How does a nanobody hold a surface crowded with acidic side chains, yet broken up by a lysine, a tyrosine and small nonpolar patches? Charged groups give up water reluctantly, so burying one usually requires a well-placed partner. The target here is a GNAT family acetyltransferase from Geomicrobium. All structures and outcomes below are computed by a structural model and, though likely, have not been checked by experiment.

Target: MEIRQARMGDEKPMSYLITQLGYPTSIEQMKERFEQIHSHSDYRTWLAFVDEEVVGLIAAVKSYFYEKDGEYVRIVAFVVDGEHRGQGVGRRLMQRAEDWATSIGAFTMALNSGANEERTNAHEYYKKAGFLETNVGFTKSMK

Starting nanobody: QVQLVESGGGLVQPGRSLRLSCAASGYTLSEKYVAWYRQAPGKQRELVASITSGGSTNYADSVKGRFTISRDNGKNTVYLQMNSLKPEDTAVYYCNVIRAVYWGQGTQVTVSS

Structure prediction before any mutation:
Amino acid sequence: MEIRQARMGDEKPMSYLITQLGYPTSIEQMKERFEQIHSHSDYRTWLAFVDEEVVGLIAAVKSYFYEKDGEYVRIVAFVVDGEHRGQGVGRRLMQRAEDWATSIGAFTMALNSGANEERTNAHEYYKKAGFLETNVGFTKSMK
Amino acid sequence: QVQLVESGGGLVQPGRSLRLSCAASGYTLSEKYVAWYRQAPGKQRELVASITSGGSTNYADSVKGRFTISRDNGKNTVYLQMNSLKPEDTAVYYCNVIRAVYWGQGTQVTVSS
Repeated sequence: MEIRQARMGDEKPMSYLITQLGYPTSIEQMKERFEQIHSHSDYRTWLAFVDEEVVGLIAAVKSYFYEKDGEYVRIVAFVVDGEHRGQGVGRRLMQRAEDWATSIGAFTMALNSGANEERTNAHEYYKKAGFLETNVGFTKSMK
Repeated sequence: QVQLVESGGGLVQPGRSLRLSCAASGYTLSEKYVAWYRQAPGKQRELVASITSGGSTNYADSVKGRFTISRDNGKNTVYLQMNSLKPEDTAVYYCNVIRAVYWGQGTQVTVSS
């Protein structure tokens, strides 16, 4: 298993994984979104490979606190291919995101659990990974 | 190293049929989620048909009822049977494993009077 940063040209397997996450996404849609994301130095996206196939994705963004000094990292997408779960893919992707966070001096990692995966399994995974359930998230459409 | 080779394209008249083949070397297709894509001149690549490892198929609306994707695991080959071809089906056709990043050279299909 190898992990590397995503780059332009990776959109096909990325679109498949985002669709598997529950957000139907074409290759063209993924390319347009990733062009924007990839152009920002605060974003990082990592892909896990097994036998030249992408089997997982984690995406993170550097953010700033208002209430104290410094930076933190928010996980904004995290998906493992259903046929590759239980093989440590998610753990290795999370470790890579944590390594990046510590390398930039960020020691807080946050996420909102809004993935359309198994609710119970996702919450148990994050708890085992050291996340605390401390906040309630709200979303408002302005359309 | 994975190599997928598309073949079976050509020039045909409207209403005729073609069968495209996707053969792999150094790679076993029987357990893979395989798709055919196409790209017309000046357009983006679009998904045409897909087949899962379990044999479930999906089709673009523009080809439903005319195109059939199938797999022959004994020959390590995926096929696209294209019936009732229209000028709008003119494109380069690509066979791919959905989770892979690579693209082959494709095979040209031209439907013209």

Numbering runs sequentially along each chain and follows no antibody scheme. The binder lays CDR3 between the target's helix bearing K12, P13 and Y16 and its strand bearing E53 and V54, with CDR1 and framework residues alongside. Each mutant is made from, and compared with, the best design so far.

Q: Binder Y27 in CDR1 hydrogen-bonds to target E53, and N96 in CDR3 hydrogen-bonds to and packs against target K12. What does Y27H/N96G do?

A: Predicted binding is stronger, and both edits carry forward. H27 makes no lasting contact and G96 only grazes the lysine, whose backbone hydrogen bond with binder I98 gives way to one with Y102. Removing the side chain at 96 may let K12 settle differently against the loop, though neither edit is tested alone.

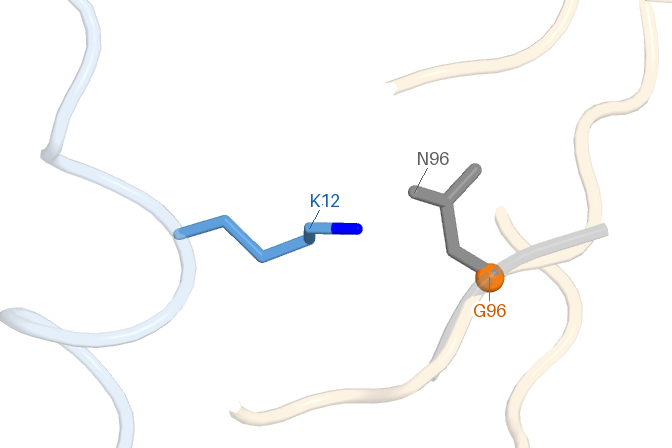
N96G beside target K12, with the old side chain gray, the new residue orange and the target blue. In every panel, a dashed line is a polar contact in that particular model; the text goes by what most predictions agree on, which may be fewer bonds.

Q: Binder Y33 in CDR1 rests against target Y16, and V101 in CDR3 against target D10, P13 and F49. How does Y33Q/V101G fare?

A: It is predicted to bind far worse. Both new residues merely brush the target. Glycine probably leaves a gap in the largely nonpolar patch that valine fills, and glutamine may add to the cost.

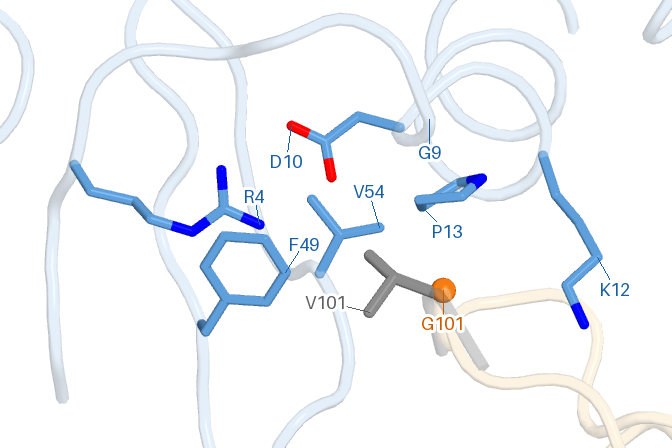
V101G among target D10, P13, F49 and their neighbors.

Q: Binder R99 in CDR3 forms salt bridges with target E53, D81 and E83, packs against Y16, and pairs backbones with V54. With Y33 still against target Y16, what follows from Y33V/R99Y?

A: The pair is predicted to weaken binding. V33 makes no steady contact. Y99 keeps the backbone pairing and packs on target Y16 and E53, but the salt bridges vanish, probably because a neutral ring cannot answer clustered negative charges.

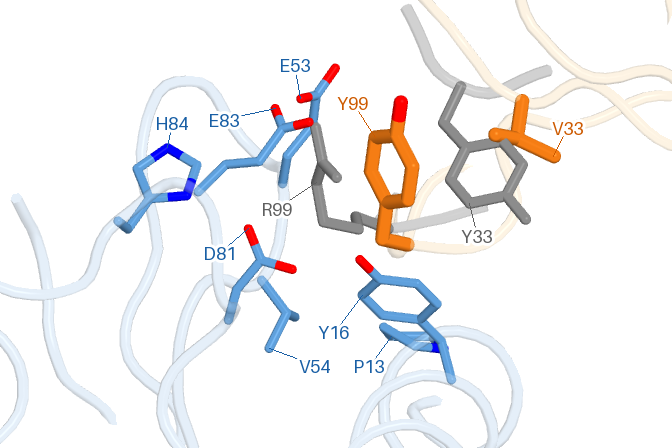
R99Y and Y33V near target Y16, E53, D81 and E83.

Q: Binder V97 in CDR3 packs on target E53 and makes a backbone hydrogen bond to K12, while R99 bridges the acids. What about V97N/R99N?

A: Predicted binding is much weaker. N97 hydrogen-bonds to target E53, N99 to the backbone of V54, and binder S53 in CDR2 to target E83. These neutral bonds apparently cannot replace arginine's salt bridges, although N97 may share the blame.

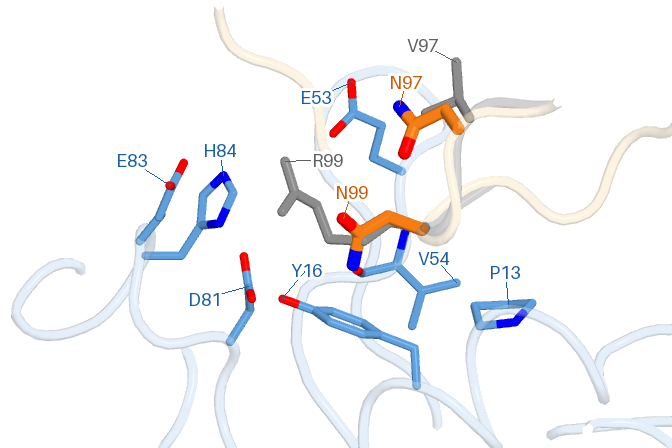
R99N and V97N near target E53, V54, D81 and E83.

Q: In CDR3, binder G96 scarcely reaches target K12, and A100 hydrogen-bonds to it through the backbone. How does G96E/A100Y compare?

A: It is predicted to bind worse. E96 gains a salt bridge with target K12, and Y100 packs on E52 and E53, so the new contacts do not explain the loss. Possibly glutamate crowds the lysine or costs too much to strip of water.

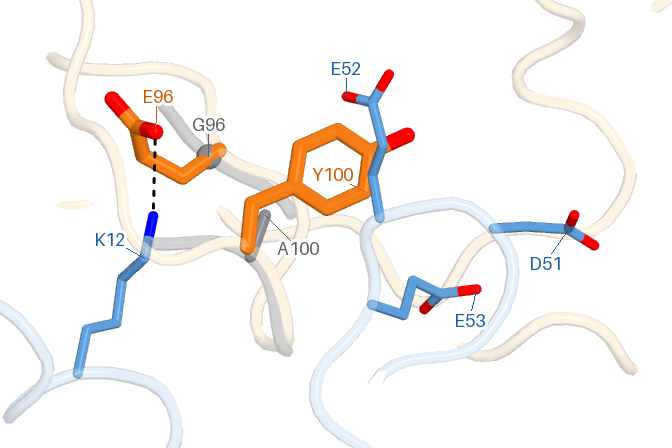
A100Y and G96E with target K12, D51, E52 and E53.

Q: Binder Y33 touches target Y16, and R99 reaches E53, D81 and E83. What happens with Y33L/R99G?

A: This is predicted to be highly damaging. The model cannot place the mutant with confidence, so no contacts can be read. Losing arginine's charge and packing while loosening the loop is a plausible cause, but leucine may contribute.

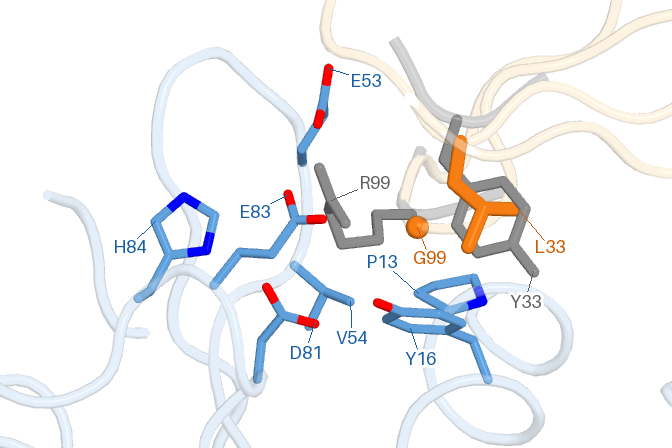
R99G and Y33L near target Y16, E53, D81 and E83.

Q: Binder K32 in CDR1 shares target E53 with R99, each forming a salt bridge. What is the effect of K32R/R99Q?

A: Predicted binding is weaker. R32 keeps its salt bridge and adds packing, while Q99 hydrogen-bonds to target D81 and the V54 backbone. The likely loss is the charge at 99, which a larger cation at 32 does not make up for.

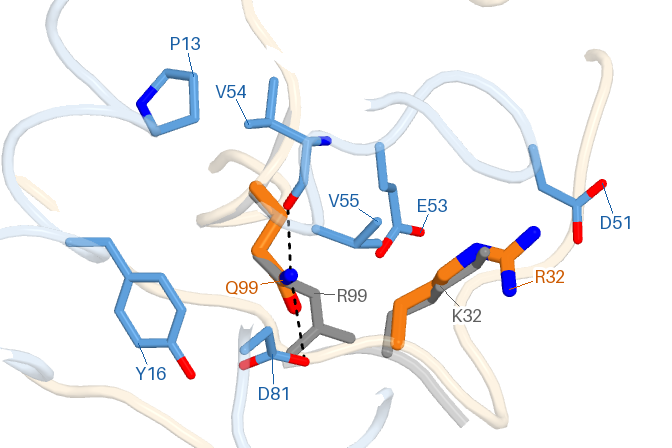
R99Q and K32R near target E53, V54 and D81.

Q: Binder E31 in CDR1 has no lasting target contact, and A100 offers its backbone to target K12. What does E31L/A100R do?

A: It is predicted to be tolerated, with no clear gain, and is not kept. L31 stays out of contact. R100 packs on target E52 and E53, forms a salt bridge with E52 and hydrogen-bonds to the D51 backbone. Water may compete well for these partners, leaving little net benefit.

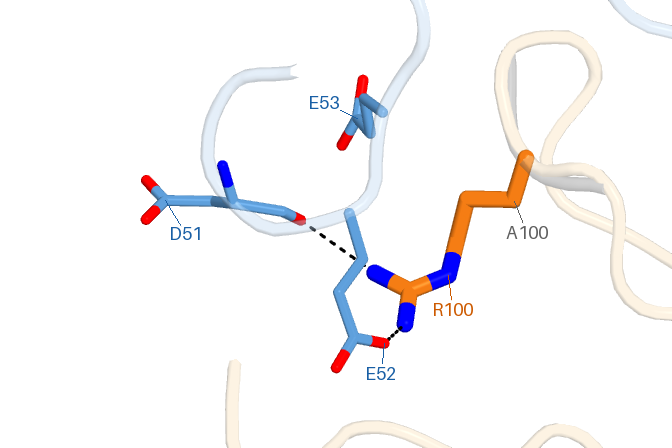
A100R beside target D51, E52 and E53.

Q: Binder K32 pairs with target E53, and I98 in CDR3 packs against target Y16. How does K32F/I98L fare?

A: Predicted binding is far weaker, and no reliable bound arrangement emerges. Phenylalanine cannot form the salt bridge, and leucine branches farther from the backbone than isoleucine, which could alter the loop's fit. Either may be responsible.

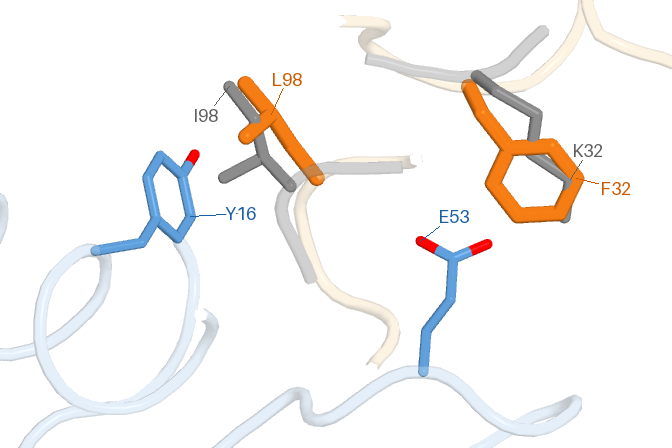
I98L and K32F near target Y16 and E53, with the mutant laid onto the earlier design's pose.

Q: Binder Y33 and I98 both lean on target Y16. What comes of Y33L/I98S?

A: The edits are predicted to weaken binding sharply, and the mutant's placement is uncertain. Changing both neighbors of the target's ring, one to a small polar serine, probably removes too much nonpolar cover.

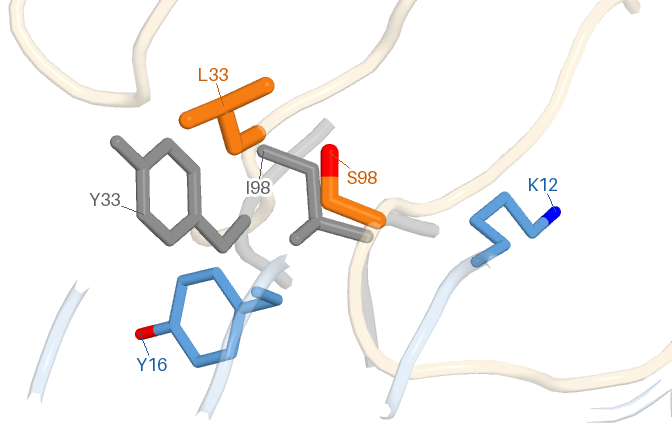
I98S and Y33L near target K12 and Y16.

Q: Binder G96 lies just within reach of target K12, and Y102 in CDR3 makes a backbone hydrogen bond to it. What about G96I/Y102V?

A: The mutant is predicted to bind worse. V102 keeps that bond and I96 packs on the lysine, but binder framework residue Y37 loses its own packing there. As with glutamate, a side chain at 96 may disturb how K12 sits, though valine's share is unknown.

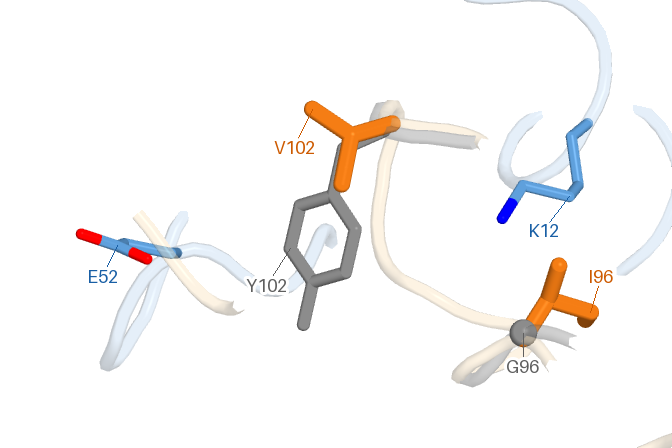
Y102V and G96I with target K12 and E52.

Q: Binder R99 bridges target E53, D81 and E83, and V101 sits against D10, P13 and F49. What does R99K/V101F do?

A: It is predicted to bind much worse. K99 keeps salt bridges to target D81 and E83 but not E53, and F101 packs only on P13. Binder Y37 also loses its packing on target K12. Lysine may lack the span of arginine's broad tip, and phenylalanine may be too large for valine's niche.

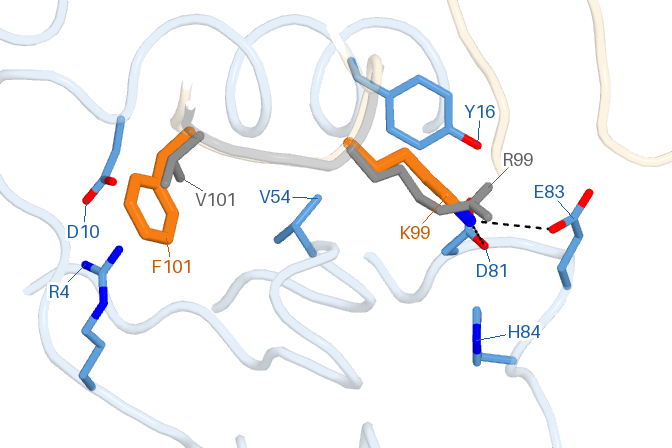
R99K and V101F near target D10, Y16, D81 and E83.

Q: Binder I98 packs on target Y16, and Y102 binds target K12 through its backbone. How does I98V/Y102F compare?

A: Predicted binding is essentially unchanged, and the mutant is set aside. Both contacts survive. Valine keeps isoleucine's branching near the backbone, and a backbone bond needs no ring hydroxyl, which probably explains the tolerance.

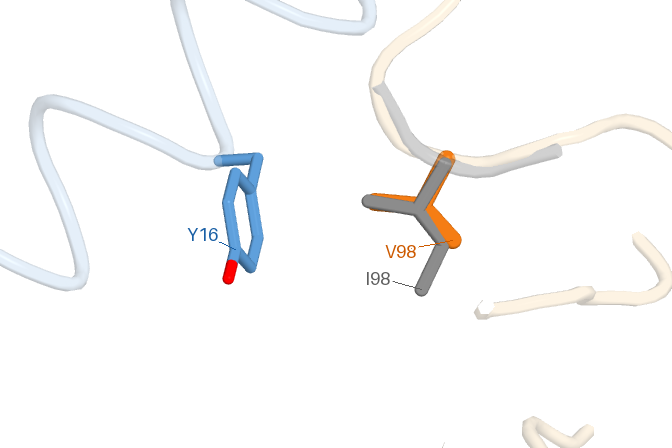
I98V against target Y16.

Q: With binder I98 against target Y16 and the backbone of A100 bonded to target K12, what follows from I98V/A100M?

A: The pair is predicted to be advantageous and becomes the best design so far. Both contacts remain, M100 packs on target E52 and E53, and binder Y102 gains a hydrogen bond to E52. Since the previous mutant also has V98, methionine is the likelier source, perhaps molding to the glutamates' carbon stems. Tyrosine and arginine pack there too without a gain in their mutants, so contact alone is not the explanation.

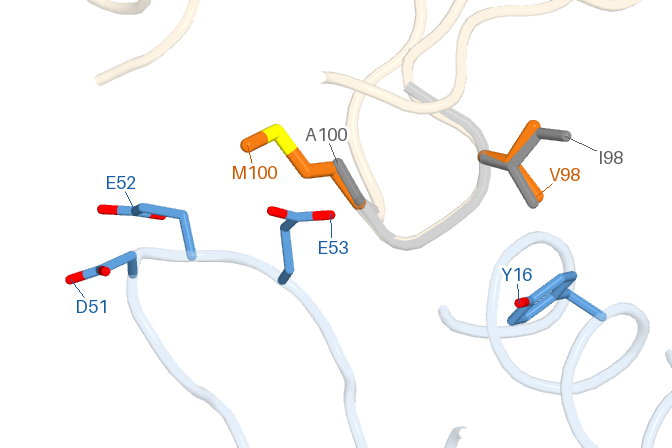
A100M and I98V with target Y16, D51, E52 and E53.

Q: In CDR1, binder H27 grazes target D51, and Y33 packs on target Y16. What is the effect of H27R/Y33H?

A: It is predicted to strengthen binding, and both edits are kept. H33 trades target Y16 for packing and a hydrogen bond with E83, while R27 has no steady partner. Binder Q1 and K32 gain packing on target E52 and E53 respectively, and Y102 loses its bond to E52. Histidine's new partner may explain the gain, but so might added positive charge near an acidic surface.

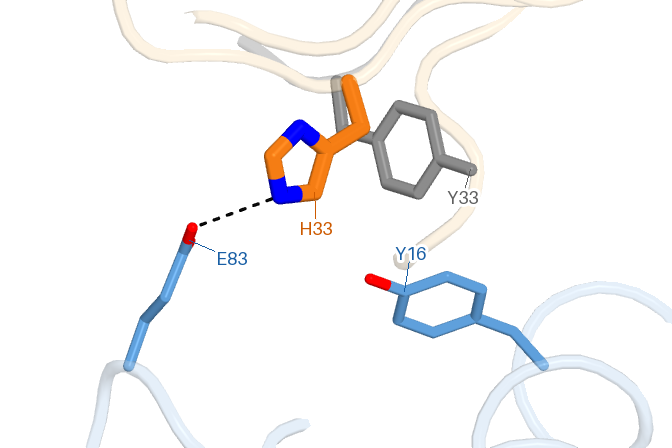
Y33H with target Y16 and E83.

Q: Binder R27 holds no particular target residue, while M100 packs on target E52 and E53 and binds K12 through its backbone. What about R27H/M100P?

A: Predicted binding is far weaker, with no dependable placement. Histidine at 27 appears in earlier well-placed designs, so suspicion falls on proline, which restricts the backbone and may bend the loop away from its partners.

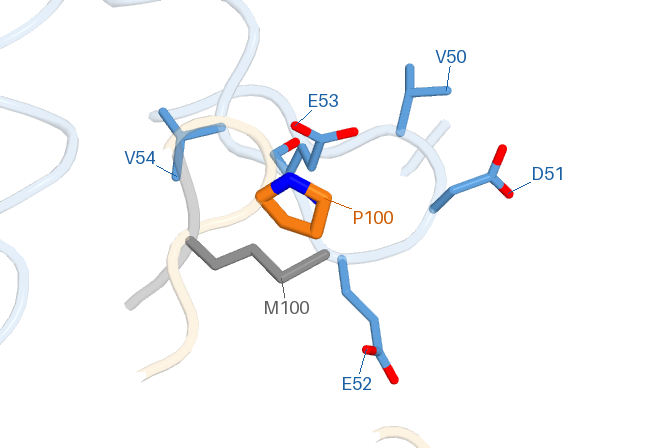
M100P near target D51, E52 and E53, with the mutant laid onto the earlier design's pose.

Q: Binder S53 in CDR2 just brushes target E83, and the backbone of Y102 binds target K12. What does S53R/Y102R do?

A: It is predicted to bind about as well, and is not adopted. Binder R53 still hardly reaches target E83. R102 keeps the backbone bond and adds a salt bridge with target E52, but H33 loses its hydrogen bond to E83, so gain and loss may cancel.

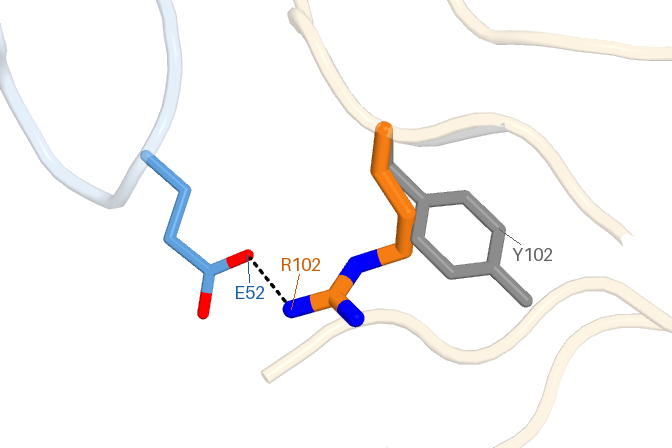
Y102R beside target E52.

The best design overall carries Y27R/Y33H/N96G/I98V/A100M. It is predicted to bind far better than the start, with a confidently modelled interface.

Final nanobody: QVQLVESGGGLVQPGRSLRLSCAASGRTLSEKHVAWYRQAPGKQRELVASITSGGSTNYADSVKGRFTISRDNGKNTVYLQMNSLKPEDTAVYYCGVVRMVYWGQGTQVTVSS

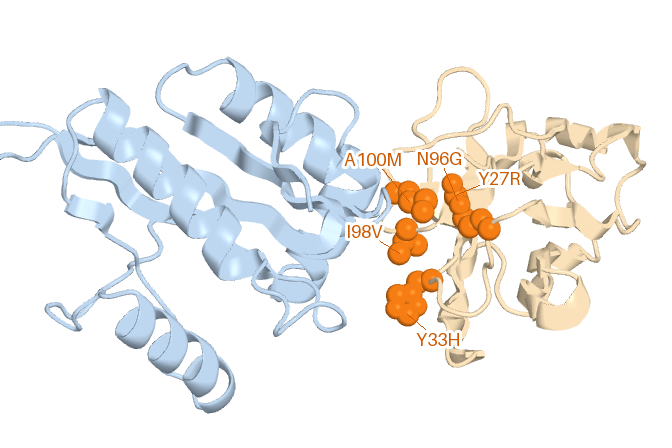
The whole final complex, target pale blue and binder pale orange, with side chains that differ from the start as orange spheres.

Because the edits come in pairs, preferences at single positions are inferences. The predictions favor arginine at binder position 99, spanning target E53, D81 and E83, supported by a cation at 32 and histidine at 33. They favor valine or isoleucine at 98 against target Y16, methionine at 100 along E52 and E53, and valine at 101 against D10 and P13. Target K12 appears best served by CDR3 backbone hydrogen bonds, packing from binder Y37 and W103, and glycine at 96. Position 102 accepts phenylalanine or arginine as well as tyrosine.

The predictions argue against replacing binder R99, adding bulk at 96, placing proline at 100, or making 101 much smaller or larger. Extra salt bridges to target E52 or K12 bring no predicted gain in these mutants, so a well-fitted side chain seems to matter more than another charge.